# Shaping a minibinder against a spider glutathione-S-transferase

A helical phenylalanine stands out in this binding site, its ring surrounded by side chains from the binder's first and second helices. It belongs to the target, a glutathione-S-transferase from Entelegynae, and the binder is a three-helix protein of 67 residues.

Target sequence: MPIDLYSLPASGPCRAVIMTAQHLKVKLNVKNMDLFGGDQMKPEFLRMNPQHCVPTIDDDGFYLWESRAVQTYLVNKYAPDSSLYPKDPQARAVVDRMLYFDIGTLFATQGEWLRPQLFYGKPSDPVREEAFEKALELLEEFLSKTLYVAGENITVADFSVFSTLTFAETVADFNFKSFPKTNAWLQKLKTEVPNYKEIHEGPLLQFKELLKSRSKK

Starting binder sequence: GETAAESNYRHMRKSLKRVHKILREKDGKYSPEERLAARREGFEHWRAFTGAPETPQAQRDVEEAAR

Modelled complex:
Amino acid sequence: MPIDLYSLPASGPCRAVIMTAQHLKVKLNVKNMDLFGGDQMKPEFLRMNPQHCVPTIDDDGFYLWESRAVQTYLVNKYAPDSSLYPKDPQARAVVDRMLYFDIGTLFATQGEWLRPQLFYGKPSDPVREEAFEKALELLEEFLSKTLYVAGENITVADFSVFSTLTFAETVADFNFKSFPKTNAWLQKLKTEVPNYKEIHEGPLLQFKELLKSRSKK
Amino acid sequence: GETAAESNYRHMRKSLKRVHKILREKDGKYSPEERLAARREGFEHWRAFTGAPETPQAQRDVEEAAR
């Protein structure tokens, strides 16, 4: 049976899983969740994922969440020789380091900056934005040395970082002009990934429009 | 009928409108219990949407939003 993906279209972590599956030609049955209506708190979902978040997959009774773990699981199970997650221990360690950098530094500082303004109605905090920009300085240095975030080939780490940064770019109007290597990489990936407009831009613009109607008061 | 995507966005507008109204109110119109519930609702949406863990800074943000 196809893998069920419990998802919300604008979620960066969900988009990273979708990108990975598309690249691997792994079929997903995407089940959009009404998170704001509380679907994640229903007993049947809690039995699959007690952390009640998306993305969550059901692969024939194997339940998994944490988008970055889902990405590597898909490669390991469905395309184990794919260069998206190389088997060489040193190459794999660099991909892993970049996945942890995304969740622990880049995605984390983005979240501390954006959560209060988007979900609590507070103005943007320049100190928190600066913390996100310092994380981008590190990414800029990494991309000054390699074509992709983890080396000379695209990997699951590129999909994770891409999904993090496109949220900031579209929803928060973040300008990557001060990070030219990152900006060039980001624009290049928009042409390299299939269905950028349908998977990323469309859902992100819809989410942004919903936030605008609230923030103007 | 309404698609699942339309239903989710409708619930998002309703939830965020209510949360922002309660948390921006300065004149004591809402009880401490109501403000706490609004903080928790906003945080749960963010956490479910992102998979983000609760952190001490996230908890301080919830407390600050309730002021």

That phenylalanine is target F36. All structures and binding changes here are computed predictions, not experimental observations. Mutations are always in the binder, and each variant is built on and compared with the current lead, which is the starting design until something outranks it.

## 1. G51P

Loop residue G51 lightly brushes target C53, V54 and E66. The thing to know about G51P is that it greatly weakens the predicted interaction. No reliable bound arrangement emerges. Proline may forbid a backbone shape that glycine allows just after helix 2.

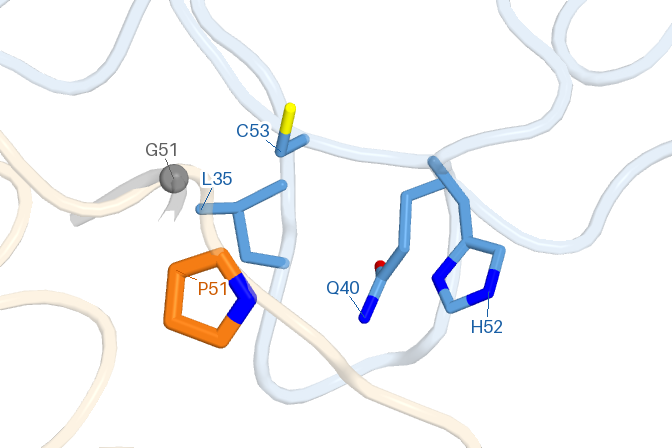
G51P overlaid on the current lead's pose, with the old residue gray, the new one orange, and target L35, Q40, H52 and C53 blue. Only one of the repeated predictions is pictured each time, with dashes for its possible hydrogen bonds; a bond that most other predictions lack is treated as absent in the text.

## 2. A58G+V62I

In helix 3, A58 grazes target E112 and R115, and V62 grazes target Y120. What A58G+V62I does to predicted binding is leave it about as is. G58 keeps its faint contacts and I62 has no consistent partner, suggesting both positions are peripheral. Neither mutation is kept.

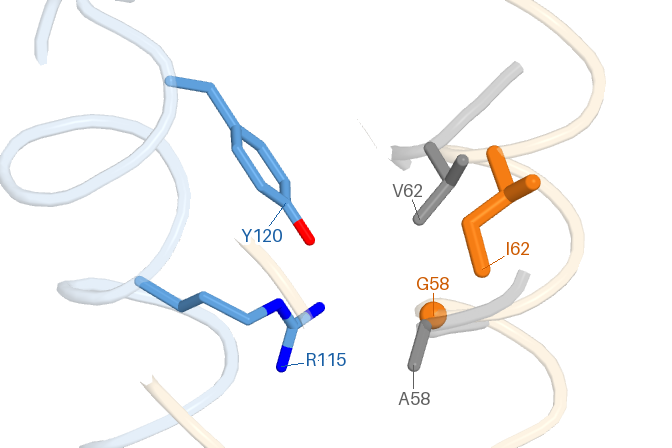
A58G+V62I beside target R115 and Y120.

## 3. A48V+A58Y

A48 in helix 2 rests against target Q40 and shares a backbone hydrogen bond with target V54, while A58 skims target E112 and R115. Basically, A48V+A58Y pushes predicted binding downward. The binder's placement becomes uncertain. Either larger side chain could crowd the interface.

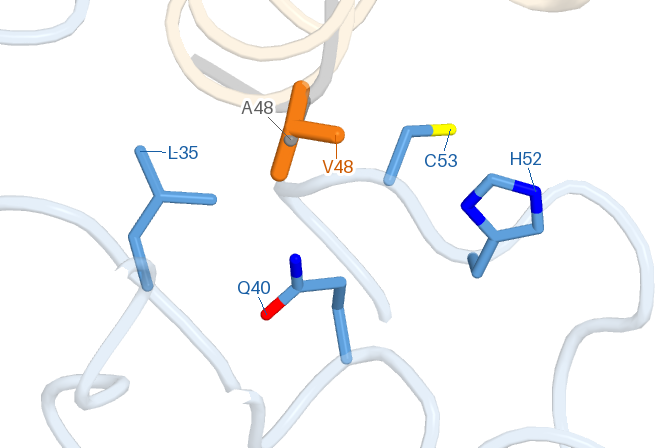
A48V beside target L35, Q40, H52 and C53.

## 4. V19M+W46D

V19 in helix 1 just reaches target F119, and W46 in helix 2 lies against target G111, R115 and F119. The thing to know about V19M+W46D is that it sharply weakens the modelled interaction. No dependable complex results. Trading a broad ring for a small charged group is the likelier cause, though V19M may contribute.

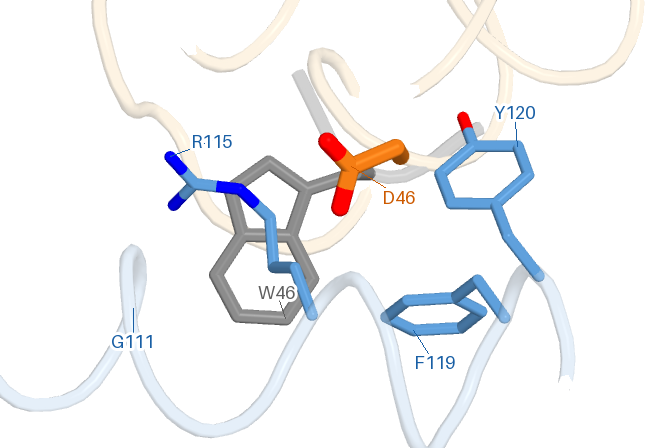
W46D beside target G111, R115, F119 and Y120.

## 5. R47T

R47 in helix 2 hydrogen-bonds to the backbone of target Q51 and H52, and both bonds to and leans on that histidine's side chain. What R47T does to predicted binding is weaken it. Threonine only grazes target H52 and C53, and is probably too short to replace arginine's bonds. New packing of binder A48 with target L35, and binder V62 with target Y120, does not compensate.

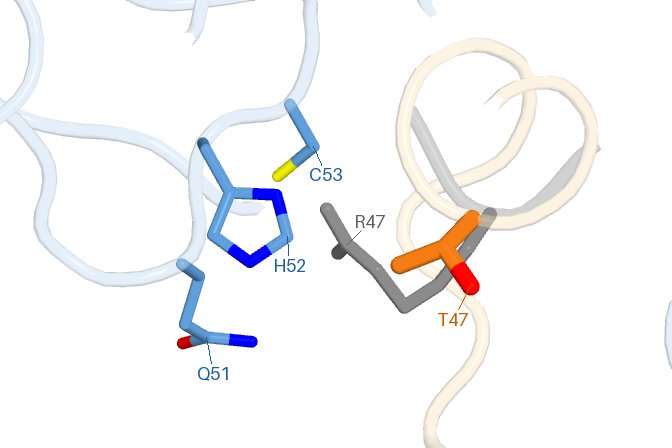
R47T beside target Q51, H52 and C53.

## 6. M12I

M12 in helix 1 nestles among target F36, F207 and L210. Basically, M12I pushes computed binding far downward. The binder can no longer be placed reliably. Both residues are hydrophobic, so shape probably matters: flexible methionine may fit where branched isoleucine cannot.

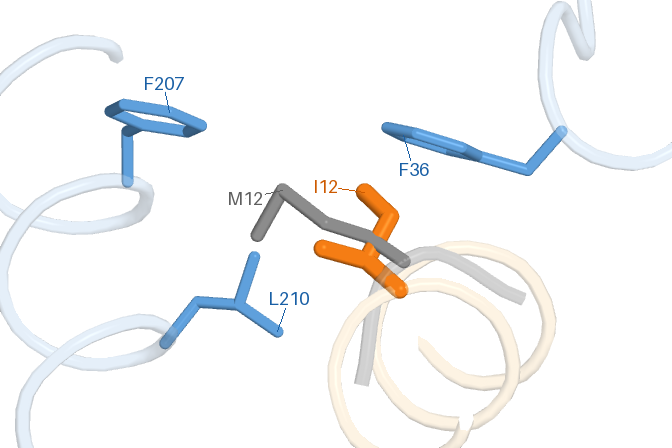
M12I beside target F36, F207 and L210.

## 7. F49A

F49 in helix 2 sits among target L8, A10, S11, F167 and F207, its backbone hydrogen-bonded to that serine. The thing to know about F49A is that it severely weakens the predicted interaction. The bound geometry is uncertain, but alanine presumably leaves this largely nonpolar pocket empty.

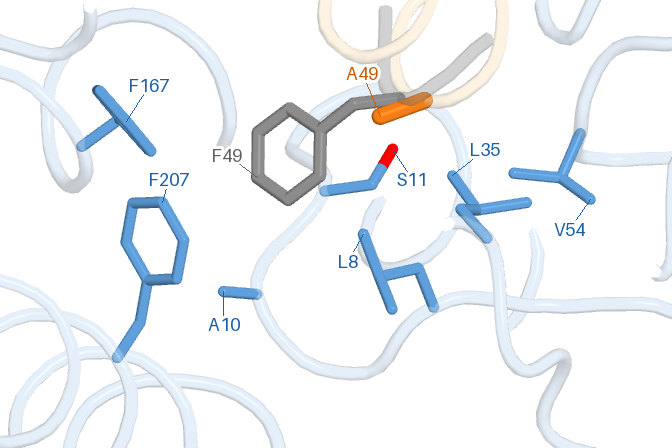
F49A beside target L8, A10, S11, L35, V54, F167 and F207.

## 8. F43R+E44G

In helix 2, F43 presses against target R115, and E44 hydrogen-bonds to target Q40 and H52. What F43R+E44G does to modelled binding is weaken it greatly. No trustworthy arrangement appears. Arginine may repel target R115, while glycine removes the bonding side chain and may loosen the helix; these effects cannot be separated here.

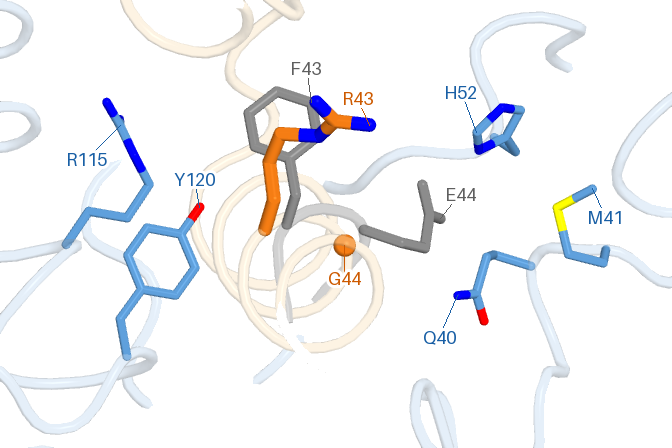
F43R+E44G beside target Q40, M41, H52, R115 and Y120.

## 9. R24P+G51P

R24 in helix 1 touches target G121 and hydrogen-bonds to its backbone, while G51 brushes target C53, V54 and E66. Basically, R24P+G51P pushes predicted binding steeply downward. The complex is poorly defined. G51P alone causes a large loss, so any added cost of proline in helix 1 is unknown.

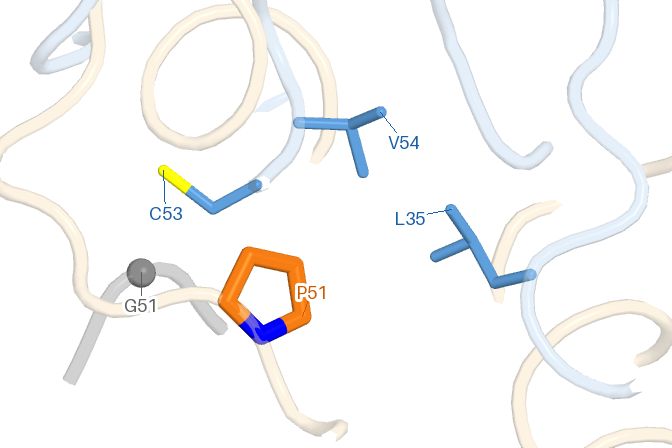
G51P overlaid on the current lead's pose, beside target L35, C53 and V54.

## 10. N8S

N8 in helix 1 rests on target D34 and hydrogen-bonds to the backbone of target L35. The thing to know about N8S is that it strengthens the predicted interaction, making this variant the current lead.

Serine keeps those contacts and adds hydrogen bonds to the backbone of target F36 and, through its own backbone, to target D34. Binder A4 now meets target M33 and binder A5 meets target P9 and N32, though binder L16 loses target F36. The smaller side chain may let the start of the helix settle closer.

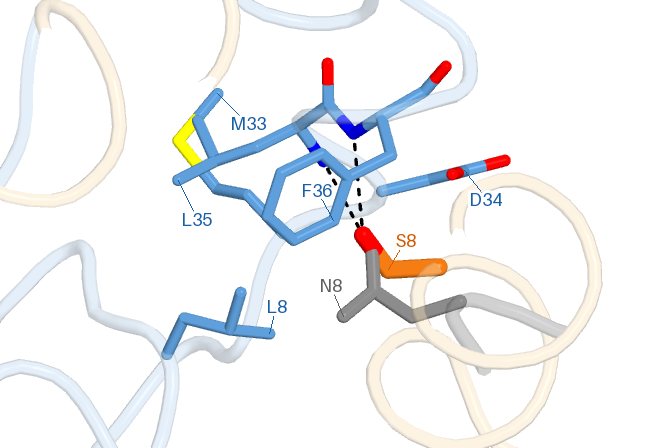
N8S beside target L8, M33, D34, L35 and F36.

## 11. F43E

In the current lead, F43 lies against target R115 and Y120. What F43E does to expected binding is leave it roughly unchanged, so it is not kept. Glutamate forms a salt bridge with target R115 and both touches and hydrogen-bonds to target Y120. Binder Y9 and M12 gain packing, while binder S8 loses its bond to target D34. The new polar contacts may merely repay the cost of losing the ring and shedding water.

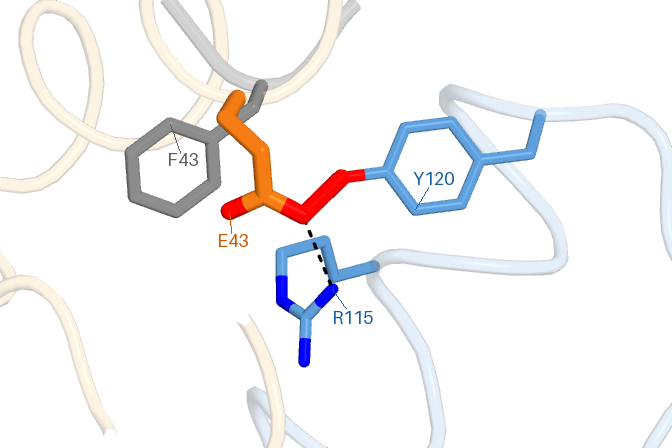
F43E beside target R115 and Y120.

## 12. V19I+R39A

V19 makes only glancing contact with target F119, as does R39 in helix 2 with target Y120. Basically, V19I+R39A pushes predicted binding far upward, and both mutations join the current lead.

The new residues touch the same partners just as lightly. Binder S8 gains a hydrogen bond to the backbone of target M33, while binder A4, S7 and F49 lose contacts with target M33, D34 and F36, respectively. These contacts do not explain the gain, and neither mutation can be credited alone.

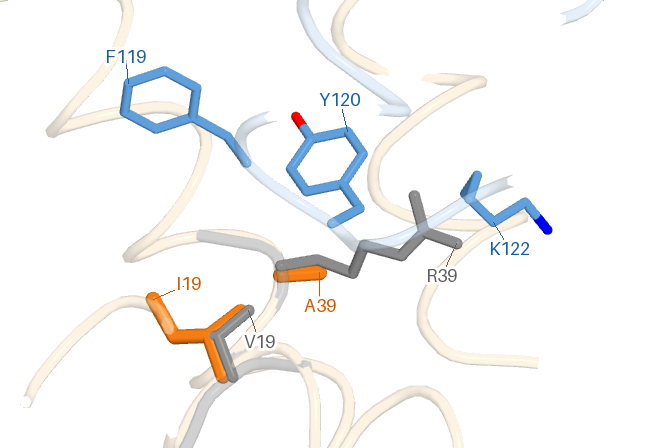
V19I+R39A beside target F119, Y120 and K122.

## 13. S8Y+G51N

S8 now bonds to the backbone of target M33 and rests on target D34, while G51 skims target C53, V54 and E66. The thing to know about S8Y+G51N is that it weakens the computed interaction. Y8 lies against target L8 and D34 without serine's hydrogen bond, and N51 touches target C53 and bonds to target E66. Tyrosine's bulk or the loss of glycine's flexibility may outweigh these additions.

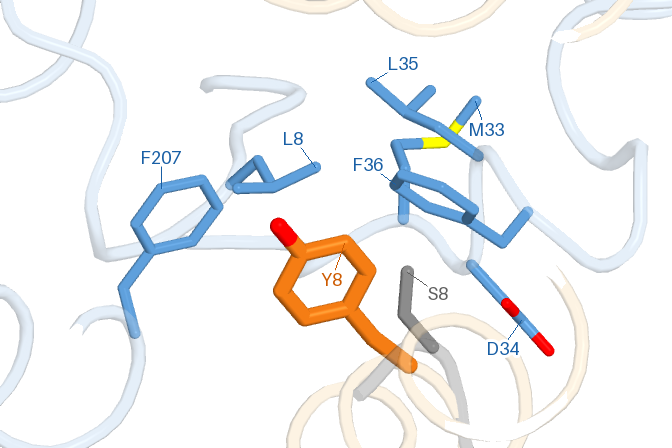
S8Y beside target L8, M33, D34, L35, F36 and F207.

## 14. R24N+W46Y

R24 bonds to the backbone of target G121, and W46 covers target G111, R115 and F119. What R24N+W46Y does to predicted binding is strengthen it, and both mutations enter the current lead.

N24 hydrogen-bonds to target K122 and the backbone of target Y120, and the backbone of binder L23 also bonds to that lysine. Y46 keeps tryptophan's partners. The benefit could come from the rearranged bonds, a better-fitting ring, or both.

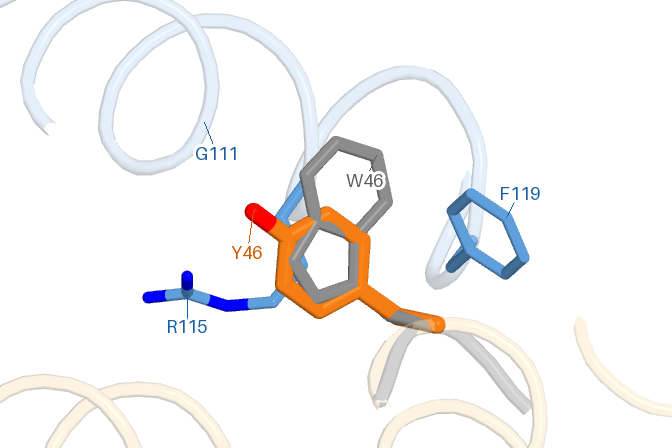
W46Y beside target G111, R115 and F119.

## 15. Y46W+V62N

Y46 rests against target G111, R115 and F119, while V62 just reaches target Y120. Basically, Y46W+V62N pushes modelled binding downward. Tryptophan retains the same partners and N62 hydrogen-bonds to target Y120. Among other shifts, binder H11 loses packing with target D34, and binder L16 with target F36. A preference for tyrosine would fit this variant and the previous one, but asparagine could also unsettle helix 3.

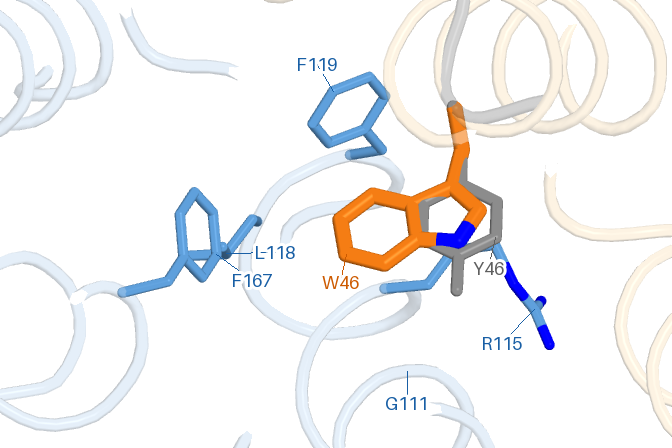
Y46W beside target G111, R115, L118, F119 and F167.

## 16. F43D

F43 leans on target R115. The thing to know about F43D is that it leaves the predicted interaction essentially alone, and it is not kept. Aspartate only grazes target R115 and Y120. Binder S8 loses its contacts with target M33 and D34, and binder R47 its bond to target Q51. As with F43E, the ring appears dispensable.

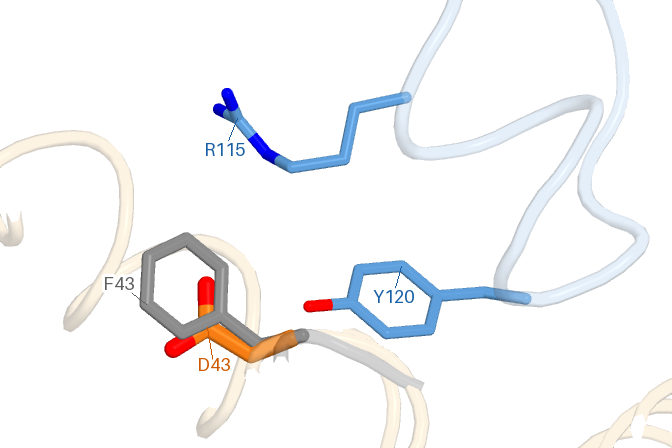
F43D beside target R115 and Y120.

## What this target wants

The best design is variant 14, which carries N8S+V19I+R24N+R39A+W46Y and is predicted to bind far better than the start, with a confidently modelled interface.

Final binder sequence: GETAAESSYRHMRKSLKRIHKILNEKDGKYSPEERLAAAREGFEHYRAFTGAPETPQAQRDVEEAAR

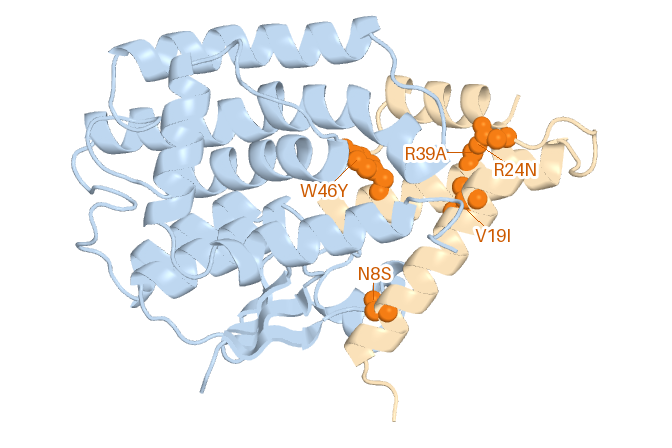
The final complex, with the target pale blue, the binder pale orange, and side chains that differ from the start as orange spheres.

The predictions favor a well-fitted hydrophobic center: binder M12 against target F36 and L210, binder F49 in the pocket lined by target F167 and F207, and an aromatic residue at binder position 46, possibly best as tyrosine, against target R115 and F119.

Around it, they favor hydrogen bonds from a small serine at binder position 8 and a long arginine at 47. Binder I19, N24, A39, E44 and A48 also belong to the favored design, though the evidence for each comes from paired mutations. Binder position 43 accepts phenylalanine or an acidic residue.

The predictions disfavor isoleucine at binder position 12, shortening 47 or 49, and proline at 51. Less certainly, they argue against bulk at 8 or 48, positive charge at 43, and aspartate at 46.